# Fitting an antibody to a sulfur carrier protein

An exposed patch of aromatic and aliphatic side chains, bordered by charges and open backbone, poses a chemical problem: a binder must cover the nonpolar surface while compensating the polar groups for the water they lose. Here the patch belonged to the molybdopterin synthase sulfur carrier subunit from Planctomycetota, and the binder was an antibody Fv.

Target sequence: MPSTLLFFARARDLAGTDRARLEGPPPATVGELRRVLLDRYPALAPIAPHLLIAVNQAYAQDPDSIPDGAEIAVFPPVSGG

Starting binder: VH: EVQLVESGGGLIQPGGSLRLSCAASGLTFRDNPMSWVRQAPGKGLEWVSVLIDEDAPFYAGSVKGRFTISRDNSKNTLYLQMNSLRAEDTAVYYCARDAVGTGLSVWGQGTTVTVSS VL: DIQMTQSPSSLSASVGDRVTITCRASQSVKNYLNWYQQKPGKAPKLLIYAASNLESGVPSRFSGSGSGTDFTLTISSLQPEDFATYYCQQEVGPAHTTFGPGTKVDIK

Predicted structure:
């Protein structure tokens, strides 16, 4: 099943859309997803390593797997700290 | 130093409306998720809402449809518009910096909302 | 929603005691578990984030452990300023953040 990408705020502005489909099987991990997003949306390059990712409404870290057909929310990086 | 100051609390009748404000110094709301957390008298903490970014608000089920979180980046101020207030909304309301994965690291001192006849 | 419980609901302890507070989640929250201290009339203060990391400025007598569903806050040697109520909080997702009911630590 295709996964759904939802882009918020600065990530939406840089991606040029608020949503997209990711065809085929999802990347194995959230870390791989960051590379896929950068390849497809090069304007994300300045923030891609630091994007905040939620998979099916749960925040996820780079080693976490991505289920088939997932809803993937992409937020700009958190500042501070 | 980061400081958060809430205001706008008061006494209101059931069904009324209030808007809370949270003014920040030492941080830029554009790059910082912000939450509202409330505490009823003698009770524990209850998360109310988070604004991840200007287009990404999220709400607790108990307030969804009645409360609206927003911000004005030019004033560096977070808002909580509270409509259709009920007695159970009586609480101290805190704003806090919500740095995902690192908790609510900075809190204001709170503003008190009392909803009674 | 993820239900959070804390044990005990209250305890009495003396200065110098080792204090252990537990927090349980109804389903896995991975390591997205934070601990807060709150004194009467004051805002909460973050102590521990991501289960085991000390927030800057928090004394090393505080420690956190656990993952998944079971978490522990430990105070190795209780000090007079540690008498307070302690809350755990899970933040596994943007609409899935919940606090535990709190544990009150009183002077024996």
């Amino acid at each position: 099943m295709p996964s759904t990408l939802l882009f918020f705020a600065r990530a939406r502005d840089l991606a040029g859309t608020d949503r997209a489909r990711l065809e085929g099987p999802p990347p194995a991990t959230v870390g791989e997803l960051r590379r896929v997003l950068l390849d497809r949306y090069p304007a994300l390059a300045p923030i891609a390593p630091h994007l905040l990712i939620a998979v099916n409404q749960a925040y996820a870290q780079d080693p976490d797997s991505i289920p088939d057909g997932a809803e993937i929310a992409v937020f700009p990086p958190v500042s501070g700290g | 130093e980061v400081q958060l100051v809430e205001s706008g609390g008061g006494l209101i009748q059931p069904g009324g409306s209030l808007r809370l404000s949270c003014a920040a110094s030492g941080l830029t709301f554009r790059d910082n998720p912000m939450s509202w957390v409330r505490q009823a008298p003698g009770k524990g903490l209850e998360w109310v809402s988070v604004l991840i970014d200007e287009d990404a608000p999220f709400y607790a089920g108990s307030v969804k449809g009645r409360f609206t979180i927003s911000r004005d980046n030019s004033k560096n101020t977070l808002y909580l518009q509270m409509n259709s207030l009920r007695a159970e909304d009586t609480a101290v309301y805190y704003c806090a910096r919500d740095a995902v994965g690192t908790g609510l690291s900075v809190w204001g001192q709170g503003t008190t909302v009392t909803v009674s006849s | 929603d993820i239900q959070m419980t804390q044990s005990p609901s209250s305890l009495s302890a003396s200065v110098g005691d080792r204090v252990t507070i537990t927090c349980r989640a109804s389903q896995s929250v991975k390591n997205y578990l934070n601990w807060y201290q709150q004194k009467p009339g004051k805002a909460p203060k973050l102590l521990i984030y991501a289960a085991s990391n000390l927030e800057s400025g928090v004394p090393s007598r505080f420690s956190g452990s656990g993952s998944g569903t079971d978490f522990t806050l430990t105070i190795s040697s209780l000090q007079p300023e540690d008498f307070a109520t302690y809350y755990c909080q899970q933040e596994v997702g943007p609409a899935h953040t919940t606090f535990g009911p709190g544990t009150k630590v009183d002077i024996k």

HC and LC mark the binder's heavy and light chains, and residues without either label are the target's. Numbering is sequential along each chain. All structures and outcomes were computed, and none was measured at the bench. Each variant was built on the best design so far, the incumbent, and compared with it.

## The loops facing Tyr59 and Arg12

LC G93T replaced a CDR-L3 glycine that grazed Gln57, Ala58 and Tyr59. The result was a looser predicted binder than the incumbent. No reliable pose emerged, so contacts could not explain why.

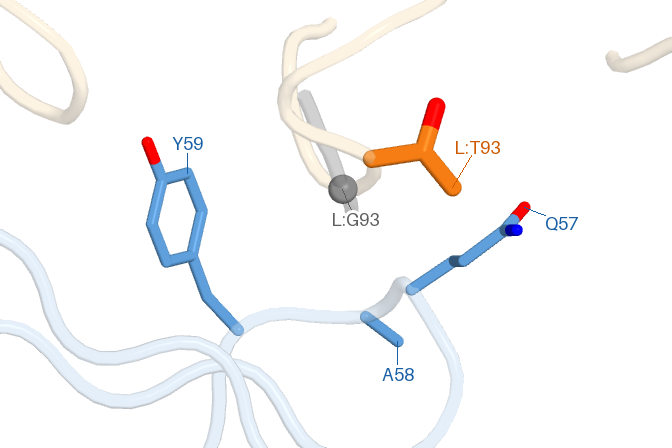
LC G93T beside Gln57, Ala58 and Tyr59, with the old side chain gray, the new one orange and target residues blue. Only one of the repeated predictions is pictured each time, with dashes for its possible hydrogen bonds; the text goes by what most predictions agree on, which may be fewer bonds.

HC D55E lengthened a CDR-H2 aspartate that formed a salt bridge with Arg12. In summary, the prediction was a neutral change. The glutamate held no steady contact, and contacts elsewhere with Ser79 and Phe75 lapsed, but HC Asp53 took over the bridge, perhaps compensating.

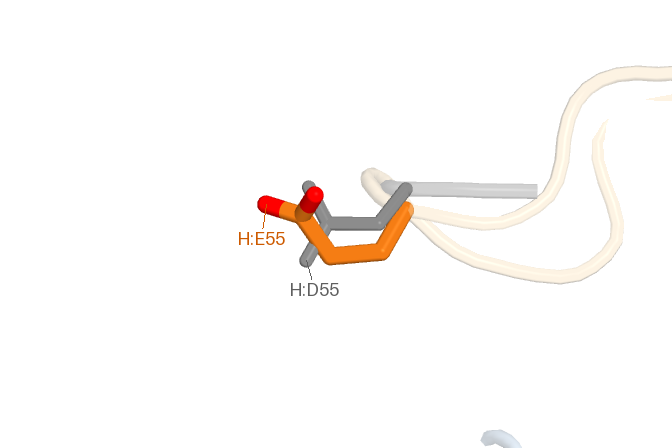
HC D55E, with the old binder laid onto the new pose and no target residue near enough to draw.

LC V92W enlarged a CDR-L3 valine whose backbone hydrogen-bonded to that of Tyr59. The swap seemed to do little to predicted binding. Tryptophan kept this bond, which needs no particular side chain, and leaned on Ala58, while Phe75 traded HC Ala56 for LC Pro94.

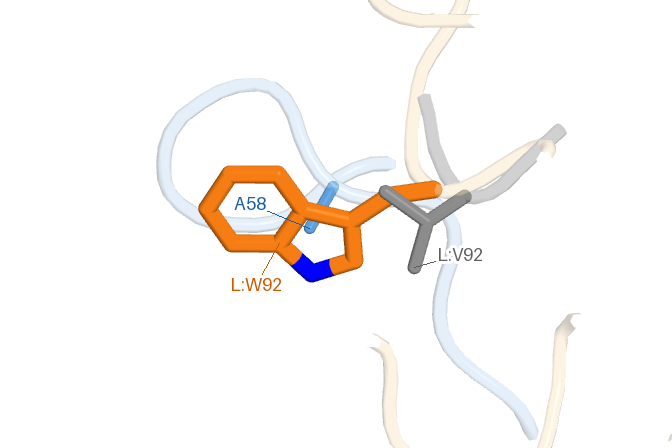
LC V92W beside Ala58.

LC Y32S removed a CDR-L1 tyrosine that lay against Tyr59 and Gln61 and hydrogen-bonded to the Tyr59 backbone. Under this swap, modelled binding was essentially unaffected. Serine made no lasting contact, suggesting that those interactions had brought little net benefit.

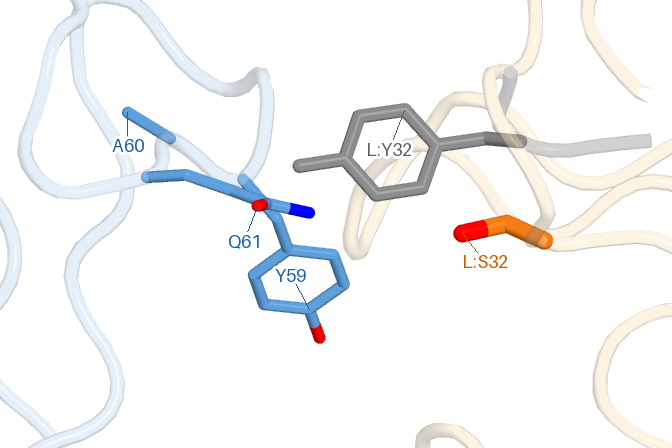
LC Y32S with Tyr59, Ala60 and Gln61.

## Around Leu52, Phe75 and Val78

HC V100G deleted a CDR-H3 side chain resting on Leu52 and Tyr59. The computed verdict was a loss. The pose became uncertain, plausibly because glycine left nonpolar surface uncovered and loosened the loop.

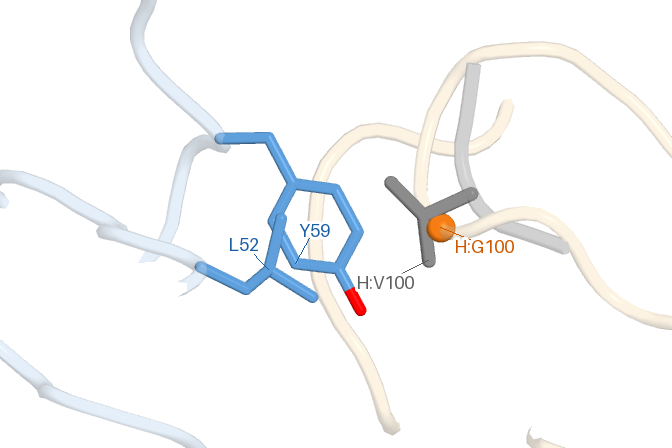
HC V100G with Leu52 and Tyr59.

HC I52P + LC G93L changed a CDR-H2 isoleucine touching Phe75 and the glycine skimming Gln57, Ala58 and Tyr59. This variant was predicted to bind more loosely than the incumbent. It had no dependable pose, and the blame could not be divided between the swaps.

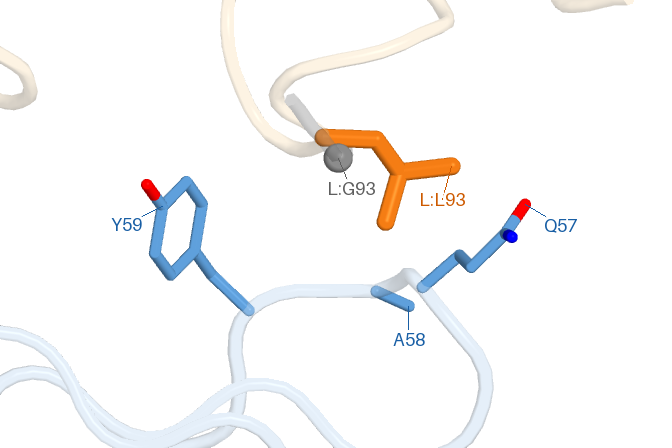
LC G93L with Gln57, Ala58 and Tyr59.

HC V100L added a carbon to the valine on Leu52 and Tyr59. The prediction amounted to an improvement, and this variant became the incumbent. Leucine touched Leu52 and Val78, probably spanning that hydrophobic surface better. Elsewhere, HC Asp53 paired with Arg12 and LC Asn31 hydrogen-bonded to Gln61, while hydrogen bonds to Ser79 and Tyr59 and a contact with Phe75 were lost.

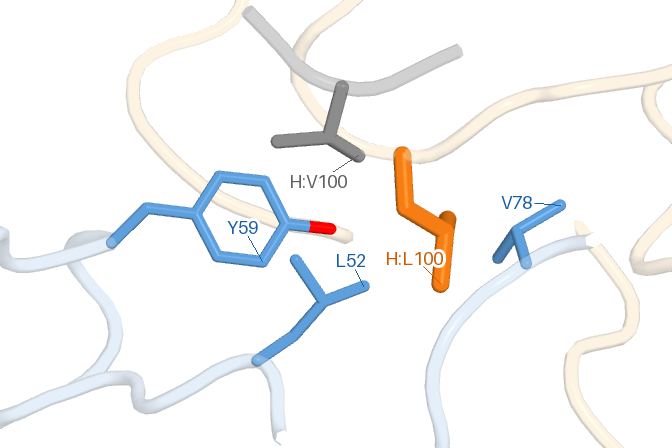
HC V100L with Leu52, Tyr59 and Val78.

HC P33D put an acid in place of the CDR-H1 proline lying against Val78. The swap seemed to hurt predicted binding severely. No trustworthy pose remained. Burying a carboxylate against valine is costly, and losing proline's rigidity may have added to the penalty.

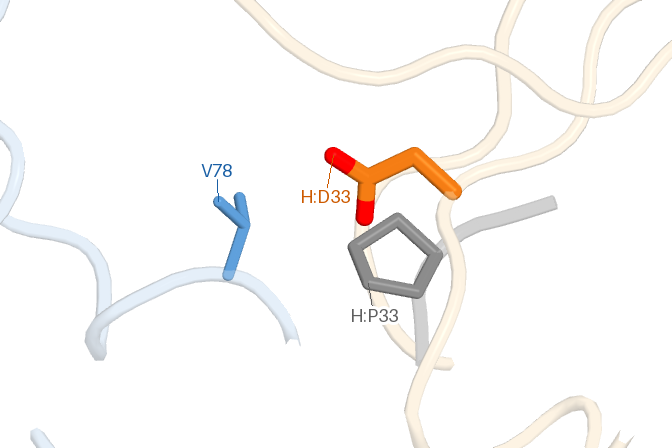
HC P33D beside Val78.

## From the Gln57 edge across to Arg12

LC G93A added a methyl group to the glycine that brushed Gln57, Ala58 and Tyr59. Under this swap, expected binding was far worse. With the pose unresolved, the size of the effect went unexplained.

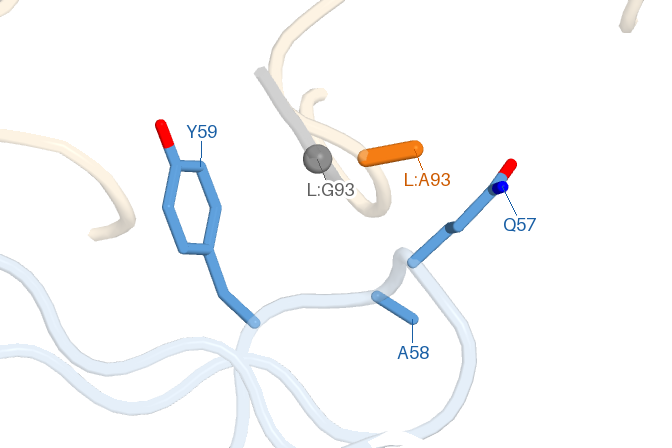
LC G93A with Gln57, Ala58 and Tyr59.

HC D55R reversed the charge of an aspartate that had no steady partner in this incumbent. The computed verdict was a gain, and the swap was kept. Arginine lay against Arg12 despite their like charges, and LC His96 hydrogen-bonded to Gln57. Arginine's flat guanidinium groups can stack, which may have offset the repulsion.

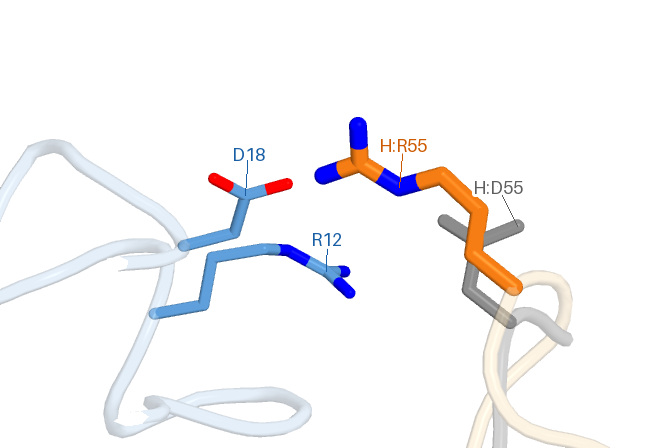
HC D55R with Arg12 and Asp18.

LC A95F enlarged a CDR-L3 alanine that made no consistent contact. The result was a tighter predicted binder, which became the incumbent. The ring reached Phe8, Gln57 and Phe75, probably burying aromatic surface beyond alanine's reach. LC Pro94 also met Ala54 and LC Lys30 bonded to the Tyr59 backbone, although LC His96 let go of Gln57.

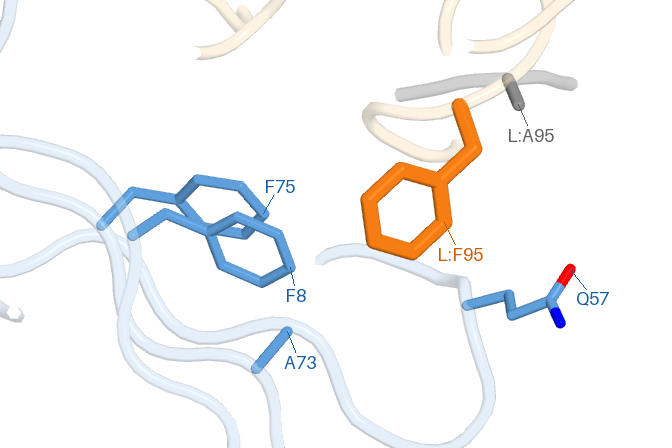
LC A95F with Phe8, Gln57, Ala73 and Phe75.

HC A99V + LC Y49R changed a CDR-H3 alanine grazing Val78 and a framework tyrosine with no stable target contact. The prediction came to a neutral change. Valine met Val78 and Gly80, arginine found no partner, and HC Glu54 lost its salt bridge to Arg12. These effects may have cancelled, and neither swap was kept.

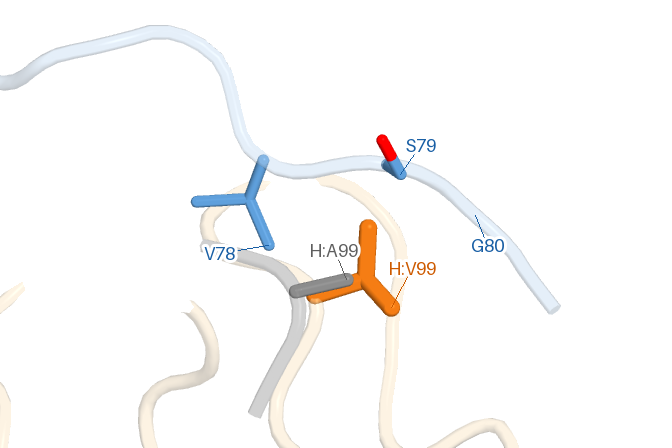
HC A99V with Val78, Ser79 and Gly80.

LC G93R placed a long, charged side chain on the glycine bordering Gln57, Ala58 and Tyr59. The swap seemed to help predicted binding and was carried forward. Arginine only brushed Gln57 and Ala58, while LC Asn31 regained its hydrogen bond to Gln61. These contacts hardly explained why arginine succeeded where threonine and alanine had failed, though the surroundings now included LC Phe95.

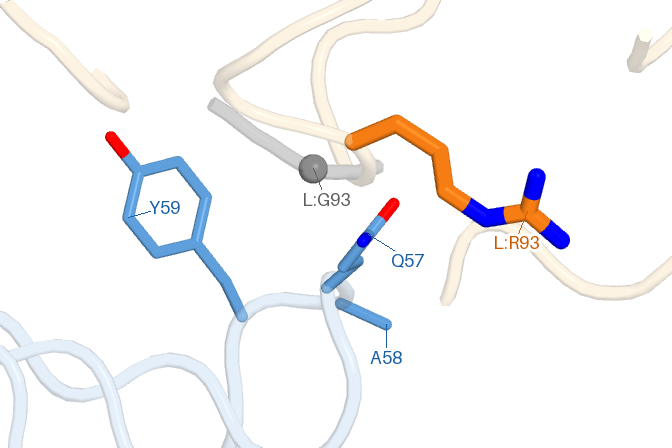
LC G93R with Gln57, Ala58 and Tyr59.

## The strand surface and its polar rim

LC P94I replaced a CDR-L3 proline seated on Ala54, Tyr59 and Phe75. Under this swap, modelled binding was worse. Isoleucine kept those partners and added packing and a backbone hydrogen bond with Gln57, but LC Phe95 left Phe8 and HC Glu54 lost its bridge to Arg12. Proline may have held the loop in a shape that served its neighbors.

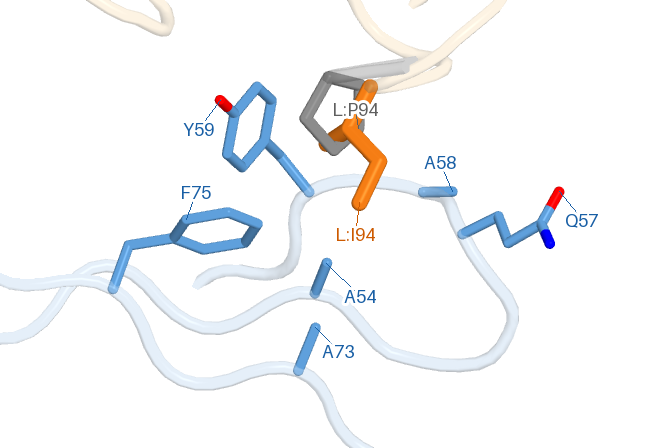
LC P94I with Ala54, Gln57, Tyr59 and Phe75.

LC K30R + LC E91N changed a CDR-L1 lysine bonded to Asp64 and the Tyr59 backbone, and a CDR-L3 glutamate just reaching Tyr59. The computed verdict was neutral, so the incumbent stayed. Arginine kept the Asp64 salt bridge and engaged Gln61 instead of Tyr59, perhaps an even trade. Asparagine still only grazed Tyr59, and HC Arg55 paired with Asp18.

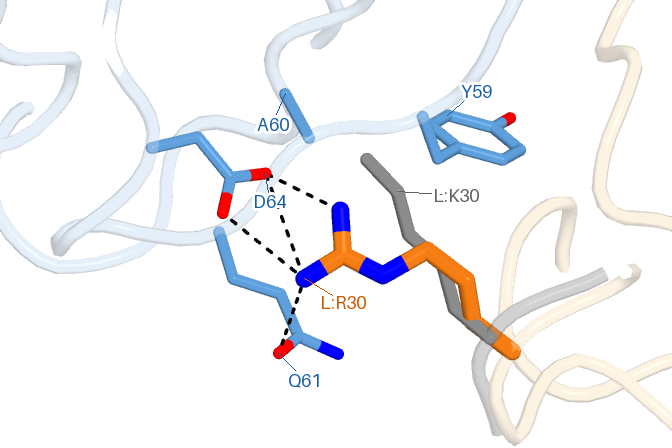
LC K30R with Tyr59, Ala60, Gln61 and Asp64.

HC I52V shortened the isoleucine that now touched both Phe8 and Phe75. The resulting variant was predicted to bind less tightly than the incumbent. Valine reached both rings, possibly less snugly, and LC Pro94 lost contact with Ala54.

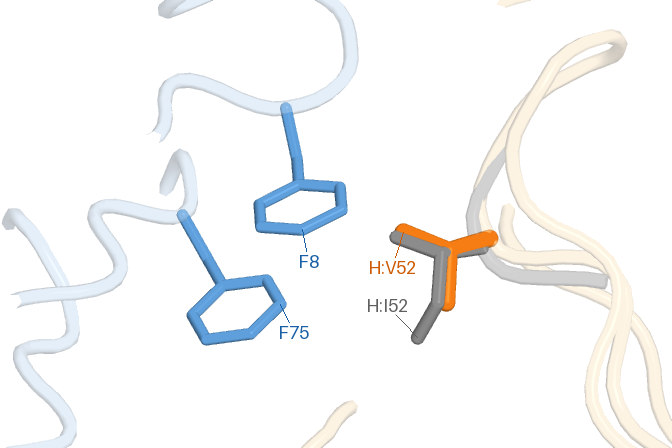
HC I52V with Phe8 and Phe75.

LC E91N + LC V92F changed the glutamate grazing Tyr59 and the valine bonded to its backbone. In sum, the prediction was an improvement, and both swaps were kept. Phenylalanine preserved the bond and covered Ala58 and Tyr59, while asparagine stayed marginal. HC Arg55 paired with Asp18, HC Arg97 bonded to the Gly80 backbone and HC Ala99 met Val78, though LC Lys30 lost its bond to Tyr59. The ring's packing plausibly contributed, but neither swap was tested alone, and tryptophan there had been neutral.

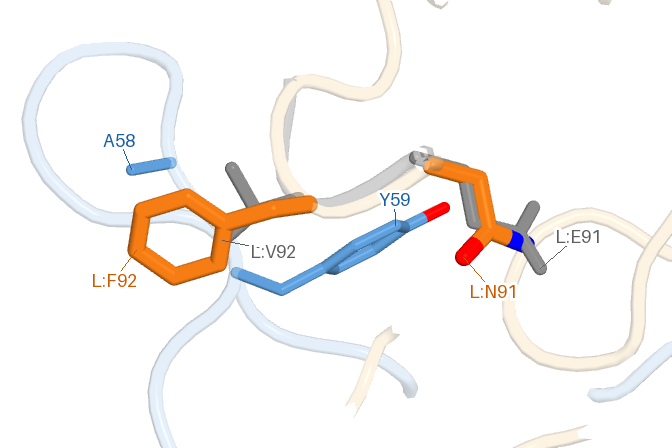
LC E91N + LC V92F with Ala58 and Tyr59.

HC E54F + HC L100F replaced a CDR-H2 glutamate bridged to Arg12 and the leucine on Leu52, Phe75 and Val78. The pair seemed to hurt predicted binding. HC Phe54 scarcely reached Arg12, HC Phe100 exchanged Val78 for Pro76, and LC Arg93 and LC Pro94 lost their packing with Ala58 and Ala54, respectively. The missing salt bridge, the bulkier ring or both could have been responsible.

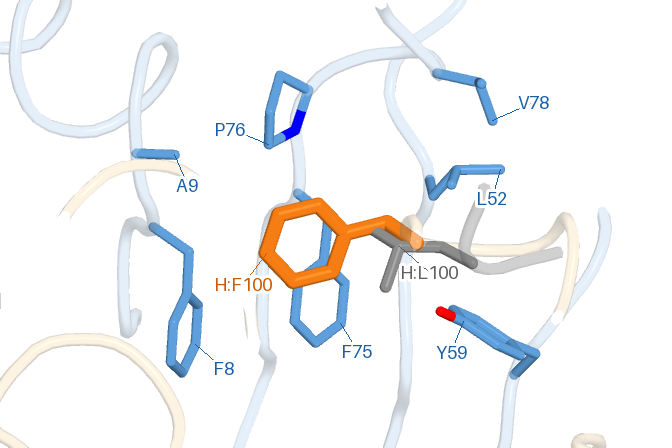
HC L100F with Leu52, Phe75, Pro76 and Val78.

## The whole interface

The best design carried HC D55R + HC V100L + LC E91N + LC V92F + LC G93R + LC A95F. It was predicted to bind far better than the starting antibody, through a confidently modelled interface.

Final binder: VH: EVQLVESGGGLIQPGGSLRLSCAASGLTFRDNPMSWVRQAPGKGLEWVSVLIDERAPFYAGSVKGRFTISRDNSKNTLYLQMNSLRAEDTAVYYCARDALGTGLSVWGQGTTVTVSS VL: DIQMTQSPSSLSASVGDRVTITCRASQSVKNYLNWYQQKPGKAPKLLIYAASNLESGVPSRFSGSGSGTDFTLTISSLQPEDFATYYCQQNFRPFHTTFGPGTKVDIK

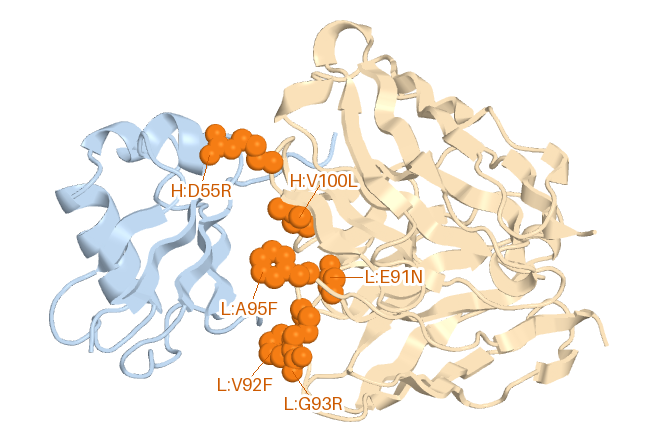
The final complex, with the target pale blue, the binder pale orange and side chains that differ from the start as orange spheres.

The predictions favored a closely fitted nonpolar center. Phe8 and Phe75 were best served by isoleucine at HC 52 and phenylalanine at LC 95, with proline alongside at LC 94. Leucine at HC 100 spanned Leu52 and Val78, and proline at HC 33 also covered Val78. Tyr59 took a backbone hydrogen bond from LC 92, where phenylalanine was favored together with asparagine at LC 91.

At the rim, the favored design set acids at HC 53 and HC 54 against Arg12, arginine at HC 55 against Asp18, and a positive charge at LC 30 against Asp64. Arginine was also favored at LC 93, for unclear reasons.

The predictions argued against aspartate at HC 33, glycine at HC 100, valine at HC 52, isoleucine at LC 94, and paired phenylalanines at HC 54 and HC 100. They also disfavored alanine and threonine at LC 93, at least in the backgrounds where those were tried.